# Remodelling a nanobody interface on thioredoxin

The target is thioredoxin from Pseudomonadota.

Target sequence: MDYQDNIQEINDNDFNIVVLQSKSPVLVDFWAEWCSPCKSMIPILQDISKKYVKKLKLVKINIEKNAIIQEKYLIRSIPTLLLFFNQNLLGTKIGVSSQKELEFFIDSYLKKL

Starting nanobody: QVQLQESGGGTVQPGGSLKLSCSAAPESFKKFKIAGWFRQAPGQEREFVAGIVISGGSAYYADSVKGRFTISRDNAMNAVYLQMNSVKAEDTAVYYCAATGKYSSLRREKWYDYWGQGTQVTVSS

Every structure and binding effect described here was inferred by computation, not observed in an experiment. Residues are numbered sequentially along each chain shown, not by an antibody scheme.

## Trial 1: p.Ser58Glu

The first mutation put a glutamate at Ser58 in CDR2 of the starting design, and predicted binding was essentially unchanged. Ser58 had no steady contact with the target, and Glu58 only grazed the target's Ser36. A negative charge with no partner probably has little to offer here. The starting design stayed the reference.

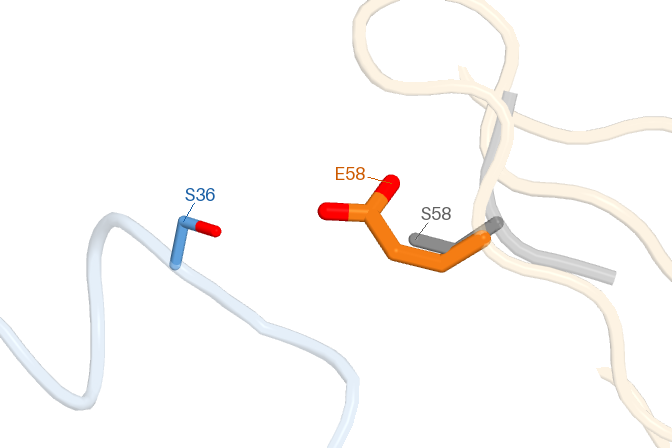
Close-up of p.Ser58Glu near the target's Ser36, with the old side chain in gray, the new one in orange and the target residue in blue. Throughout, dashed lines are the polar contacts of just the one model drawn; the text follows the consensus of the predictions, so the two can differ.

## Trial 2: p.Lys102Arg

In CDR3, Lys102 became arginine, and the modelled interaction got stronger. The lysine had rested against the target's Arg76. Arg102 touched both Arg76 and Ser77, and its side chain hydrogen-bonded to the backbone of Arg76. These added contacts probably outweighed the cost of holding two positive charges close together. The mutant became the reference.

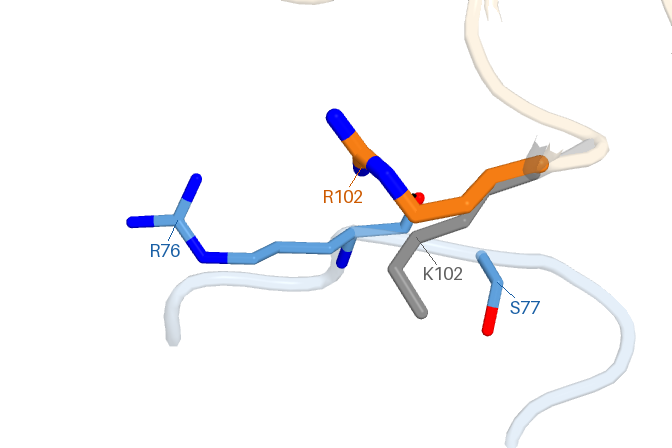
Close-up of p.Lys102Arg with the target's Arg76 and Ser77.

## Trial 3: p.Leu106Asn

Asparagine replaced Leu106 in CDR3, and the change was computed to be strongly unfavorable. In the reference, the leucine side chain lay against the target's Trp34 while its backbone hydrogen-bonded to Glu64. The model could not place Asn106 reliably, so its contacts cannot be read. A likely reason for the loss is that a polar amide is a poor substitute for a greasy side chain against tryptophan. The reference was kept.

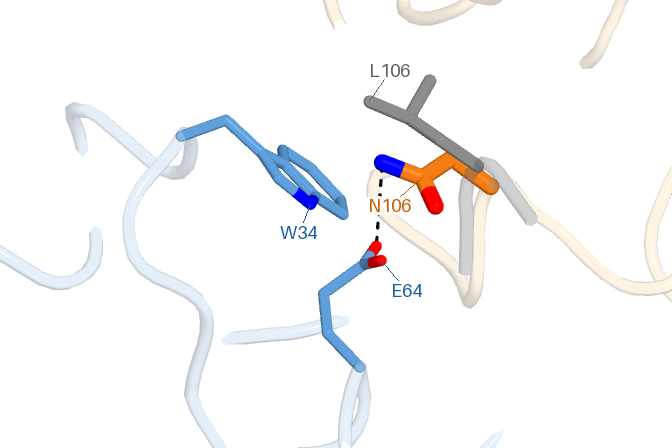
Close-up of p.Leu106Asn with the target's Trp34 and Glu64.

## Trial 4: p.Leu106Tyr/p.Arg107Asn

Two neighbors in CDR3 changed together, and the double mutant was far less likely to bind, by the model. Leu106 had the contacts with Trp34 and Glu64 described above, and Arg107 lay along Glu64, where its positive charge faced a negative one. Neither replacement was positioned dependably. The pair lost both the aliphatic side chain and the positive charge, and this trial cannot say which mattered more. The reference did not change.

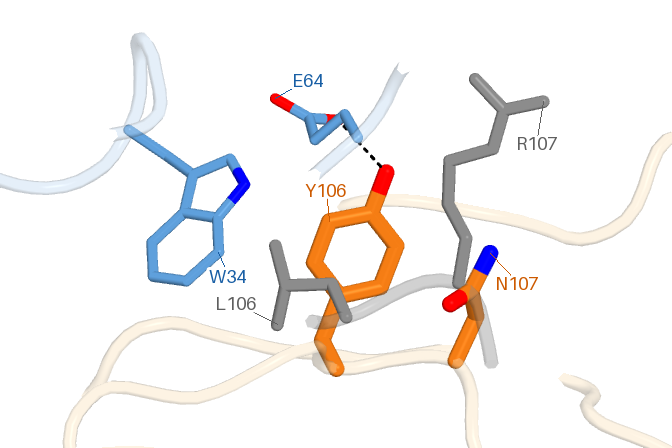
Close-up of p.Leu106Tyr/p.Arg107Asn with the target's Trp34 and Glu64.

## Trial 5: p.Trp111Phe

Trp111, near the end of CDR3, became phenylalanine, which was predicted to impair binding severely. The tryptophan had covered the target's Gln70, Glu71 and Arg76, whereas Phe111 reached only Gln70 and Arg76. Nearby, Arg108 exchanged a hydrogen bond to the backbone of Glu64 for one to Gln70, and Lys110 formed a salt bridge with Glu71. That salt bridge did not rescue the variant, perhaps because the smaller aromatic ring covers less of the target. The mutation was dropped.

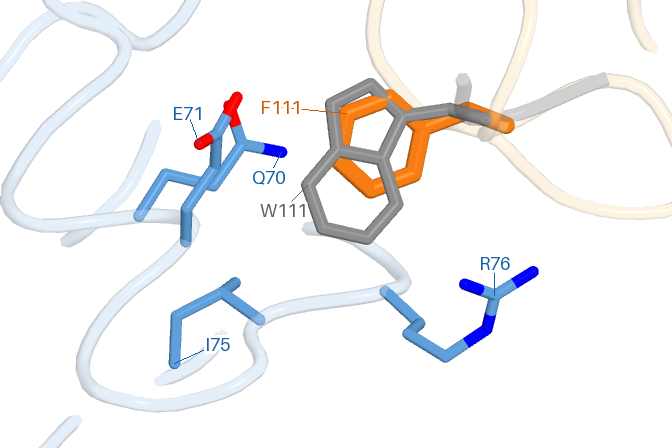
Close-up of p.Trp111Phe with the target's Gln70, Glu71, Ile75 and Arg76.

## Trial 6: p.Ser104Ala/p.Leu106Phe

This pair removed a hydroxyl at position 104 and put an aromatic ring at 106, both in CDR3. The modelled interaction became much weaker. The Ser104 side chain had hydrogen-bonded to the backbone of the target's Arg76, which alanine cannot do, and Leu106 had packed against Trp34. Neither new residue was placed with confidence. The lost hydrogen bond and the bulkier ring are both plausible causes, but the trial does not separate them. The reference stood.

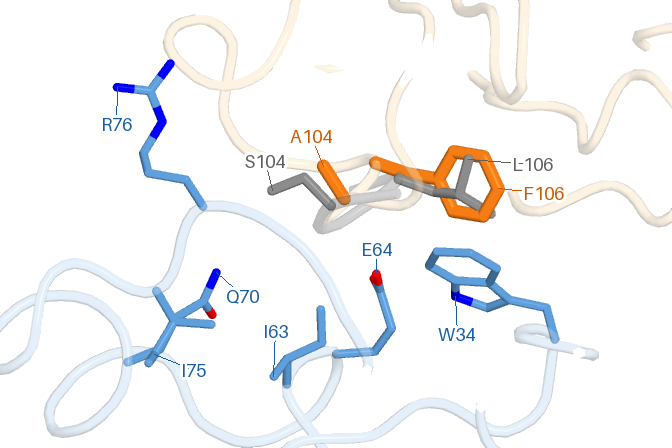
Close-up of p.Ser104Ala/p.Leu106Phe with target residues including Trp34, Glu64 and Arg76.

## Trial 7: p.Tyr103Val/p.Arg108Asp

Here CDR3 lost an aromatic residue at 103 and had its charge reversed at 108, and predicted binding fell sharply. Tyr103 had packed on the target's Trp34 and paired backbone to backbone with Ile78. Arg108 had lain against Glu64 and Ala67, with side-chain hydrogen bonds to the backbones of Ile63 and Glu64. The model gave no trustworthy position for either replacement. An aspartate close to Glu64 would probably be repelled, but the share owed to each mutation is unknown. The pair was not carried forward.

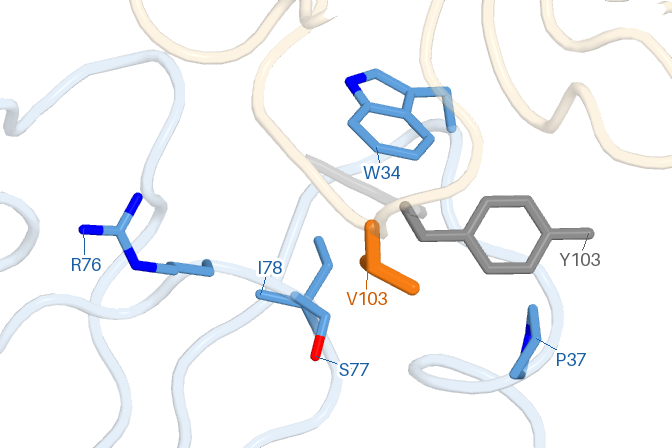
Close-up of p.Tyr103Val, laid onto the earlier design's pose, with the target's Trp34, Pro37, Arg76, Ser77 and Ile78.

## Trial 8: p.Glu109Ala/p.Lys110Arg

Two more CDR3 neighbors changed, and the combination was predicted to improve binding. Residue 109 had no steady target contact as glutamate or as alanine. Lys110 had rested on the target's Glu71, while Arg110 formed a salt bridge with it, despite lying near the like-charged Arg76. Arg108 also gained a hydrogen bond to Gln70. The new salt bridge may explain part of the gain, although the effect of losing Glu109's charge was not isolated. This double mutant, which still carried Arg102, became the reference.

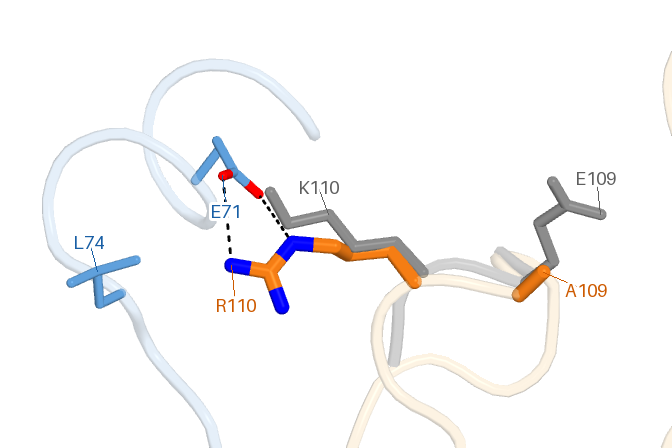
Close-up of p.Glu109Ala/p.Lys110Arg with the target's Glu71 and Leu74.

## Trial 9: p.Ile34Val/p.Arg107Gln

One mutation trimmed Ile34 in CDR1 and the other removed the charge of Arg107 in CDR3. Together they left computed binding about level. Ile34 had made only marginal contact with the target's Trp34, and Val34 made none that lasted. Gln107 still lay along Glu64 and added hydrogen bonds to its side chain and backbone, which may have made up for the lost charge. Ser104 also regained its hydrogen bond to the backbone of Arg76. The reference was retained.

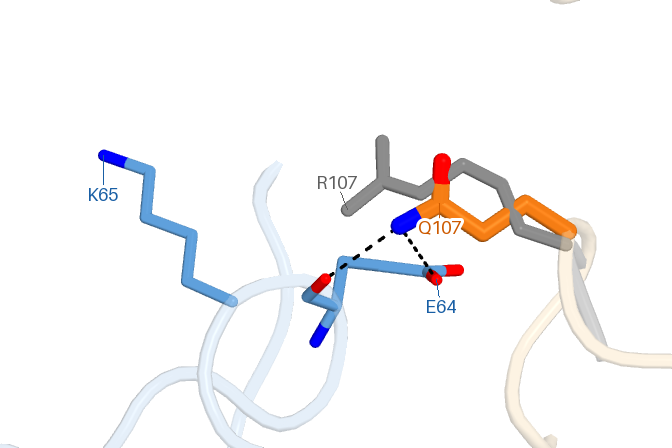
Close-up of p.Arg107Gln with the target's Glu64 and Lys65.

## Trial 10: p.Ser58Glu

The CDR2 glutamate was tried again, now on the improved reference, and once more the model saw no real difference. Ser58 still lacked a steady target contact, and Glu58 again made only a passing touch on Ser36. The likeliest reading is the earlier one: the added charge finds no useful partner. The reference kept its serine.

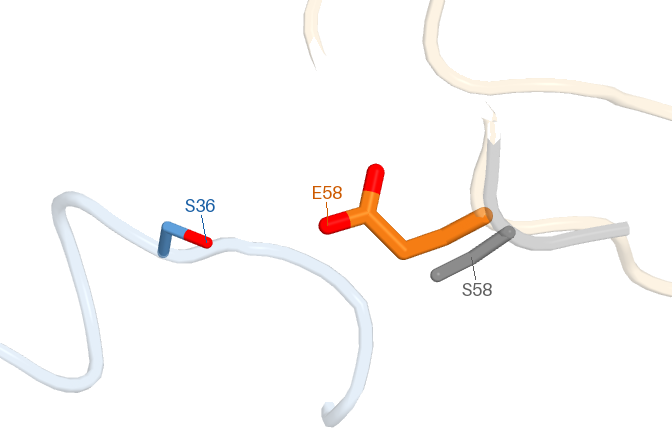
Close-up of p.Ser58Glu in the later reference, near the target's Ser36.

## Trial 11: p.Thr100Asn

Thr100, early in CDR3, became asparagine, and the variant was more likely to bind, by the model. Neither residue had a steady contact with the target. The only recorded gain was at Arg102, which now also packed on Ser77. That is thin evidence, and the contacts do not really explain the improvement. Asn100 was carried forward in the new reference.

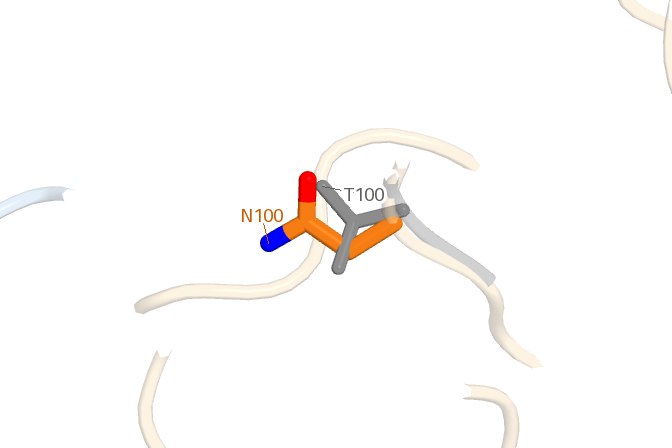
Close-up of p.Thr100Asn, with no target residue close enough to be drawn.

## Trial 12: p.Tyr60Phe

This mutation removed only the hydroxyl of Tyr60 in CDR2, and predicted binding held steady. Both the tyrosine and the phenylalanine packed on the target's Trp34, and Ile34 of the binder came into contact with the same tryptophan. The aromatic ring, rather than the hydroxyl, is probably what counts here. The reference was left as it was.

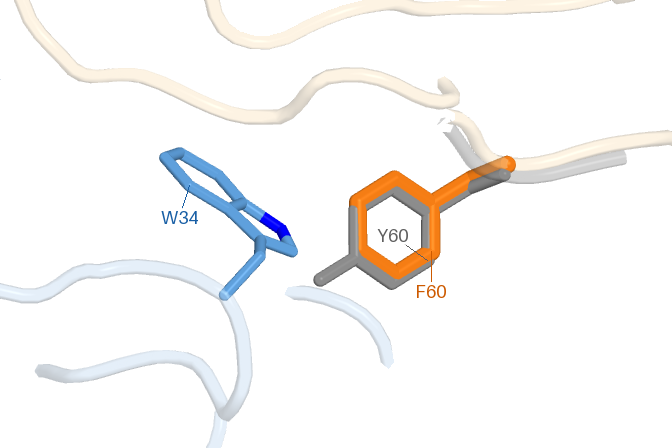
Close-up of p.Tyr60Phe with the target's Trp34.

## Trial 13: p.Phe32Leu

In CDR1, Phe32 gave way to leucine, with no meaningful change in the modelled interaction. Neither side chain had a steady contact with the target, which probably accounts for the flat result. The reference kept Phe32.

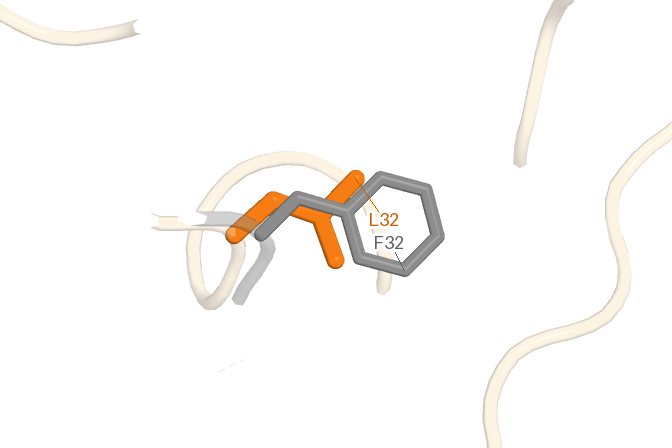
Close-up of p.Phe32Leu, with no target residue close enough to be drawn.

## Trial 14: p.Arg110Gln

Glutamine took the place of Arg110 in CDR3, and this was computed to be unfavorable. The arginine had formed a salt bridge with the target's Glu71, and Gln110 kept only a hydrogen bond to it. The change also removed a positive charge from beside Arg76, but that relief evidently did not compensate. Losing the charge attraction to Glu71 is the likely reason. Arg110 remained in the reference.

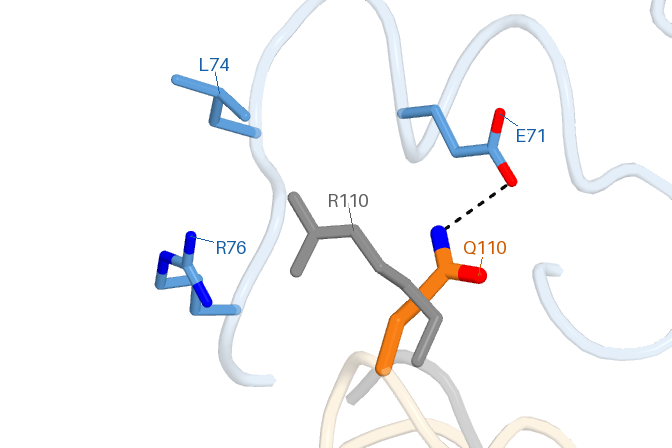
Close-up of p.Arg110Gln with the target's Glu71, Leu74 and Arg76.

## Trial 15: p.Leu106Ala

Leu106 was cut back to alanine, and the model predicted a large loss of binding. This time the residue was placed clearly. Its backbone hydrogen bond to Glu64 survived, but its packing on Trp34 was gone, and a new contact from Ile34 to that tryptophan did not make up for it. The inference is that the leucine side chain itself matters, beyond the backbone bond. The reference was unchanged.

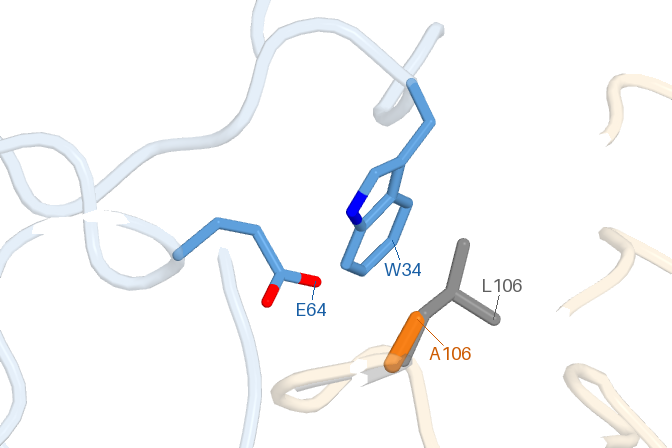
Close-up of p.Leu106Ala with the target's Trp34 and Glu64.

## Trial 16: p.Tyr60Phe/p.Arg102Val

The CDR2 change to Phe60 returned, joined by a valine at 102 in CDR3, and predicted binding was again about equal to the reference. Phe60 still packed on Trp34. Val102 touched Ser77 but lost the contact with Arg76 and the hydrogen bond to its backbone. It also removed the like charge there, and the binder's Asp113 formed a salt bridge with Arg76, which may have balanced the loss. The pair was not adopted.

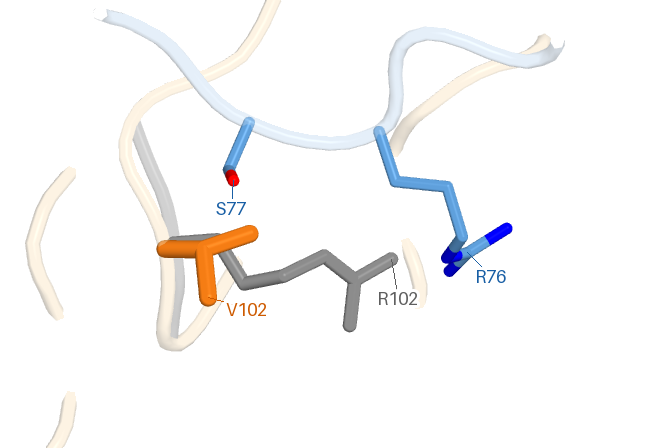
Close-up of p.Arg102Val with the target's Arg76 and Ser77.

## Trial 17: p.Leu106Pro

Proline at position 106 was predicted to impair binding heavily. Leu106 had offered both packing on Trp34 and a backbone hydrogen bond to Glu64, while the model found no reliable placement for Pro106. Proline is nonpolar but smaller and more rigid than leucine, so it probably cannot fill the same role. Leu106 stayed.

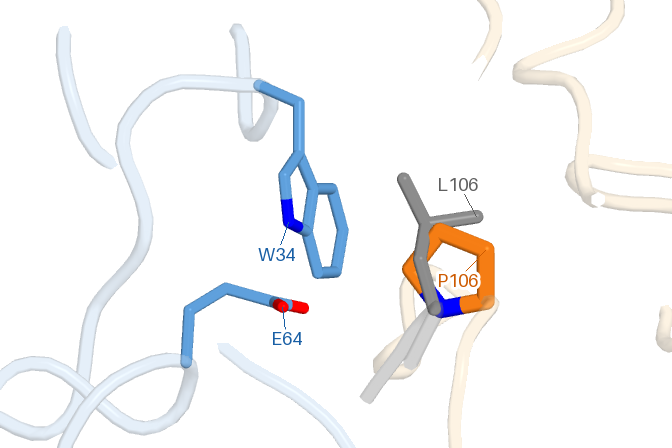
Close-up of p.Leu106Pro with the target's Trp34 and Glu64.

## Trial 18: p.Arg107Asn

Arg107 became asparagine, this time alone, and the modelled interaction weakened, though less drastically than when Tyr106 came with it. Arg107 had packed along Glu64, and Asn107 replaced that with a hydrogen bond to the same residue. A short, uncharged side chain probably gives up too much contact and charge attraction. The reference kept its arginine.

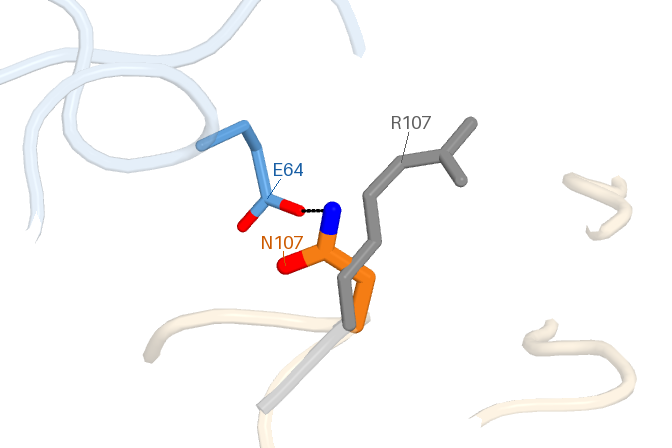
Close-up of p.Arg107Asn with the target's Glu64.

## The final design

The best design overall was the reference set in trial 11. It carries p.Thr100Asn/p.Lys102Arg/p.Glu109Ala/p.Lys110Arg, and its predicted binding is much stronger than that of the starting nanobody.

Final nanobody: QVQLQESGGGTVQPGGSLKLSCSAAPESFKKFKIAGWFRQAPGQEREFVAGIVISGGSAYYADSVKGRFTISRDNAMNAVYLQMNSVKAEDTAVYYCAANGRYSSLRRARWYDYWGQGTQVTVSS

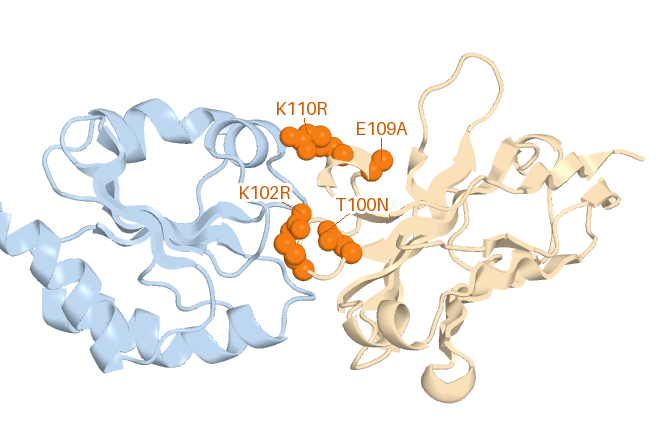
The whole final complex, with the target in pale blue, the binder in pale orange and the side chains that differ from the start as orange spheres.

## What this target wants from a binder

The predictions favor a CDR3-led interface built around the target's Trp34, its acidic Glu64 and Glu71, and the stretch near Arg76.

Against Trp34, they favor leucine at 106 above all. Alanine and proline were each heavily penalized, as was polar asparagine. Tyrosine and phenylalanine also failed there, but only alongside other mutations. Position 60 needs an aromatic ring, with or without the hydroxyl. Val53 also packs on Trp34 but was never varied.

Facing the acidic residues, arginine at 110 suits Glu71 better than glutamine does. At 107, arginine suits Glu64 better than asparagine, while the longer glutamine looked tolerable when paired with a CDR1 change. Trp111 should stay, since even phenylalanine cost a great deal.

Near Arg76, arginine at 102 improved on lysine, yet valine held level in a double mutant, so a positive charge there looks helpful but not essential. Tyr103, Ser104 and Arg108 make sensible contacts and are best kept, although they were tested only in pairs. Ser105, which hydrogen-bonds to Glu64, was not tested.

The things to avoid are a shortened or polar residue at 106, a smaller ring at 111 and the loss of positive charge beside Glu71. A negative charge at 58 brought nothing in either trial. Asn100 helped without touching the target, a reminder that contacts alone do not explain every predicted gain.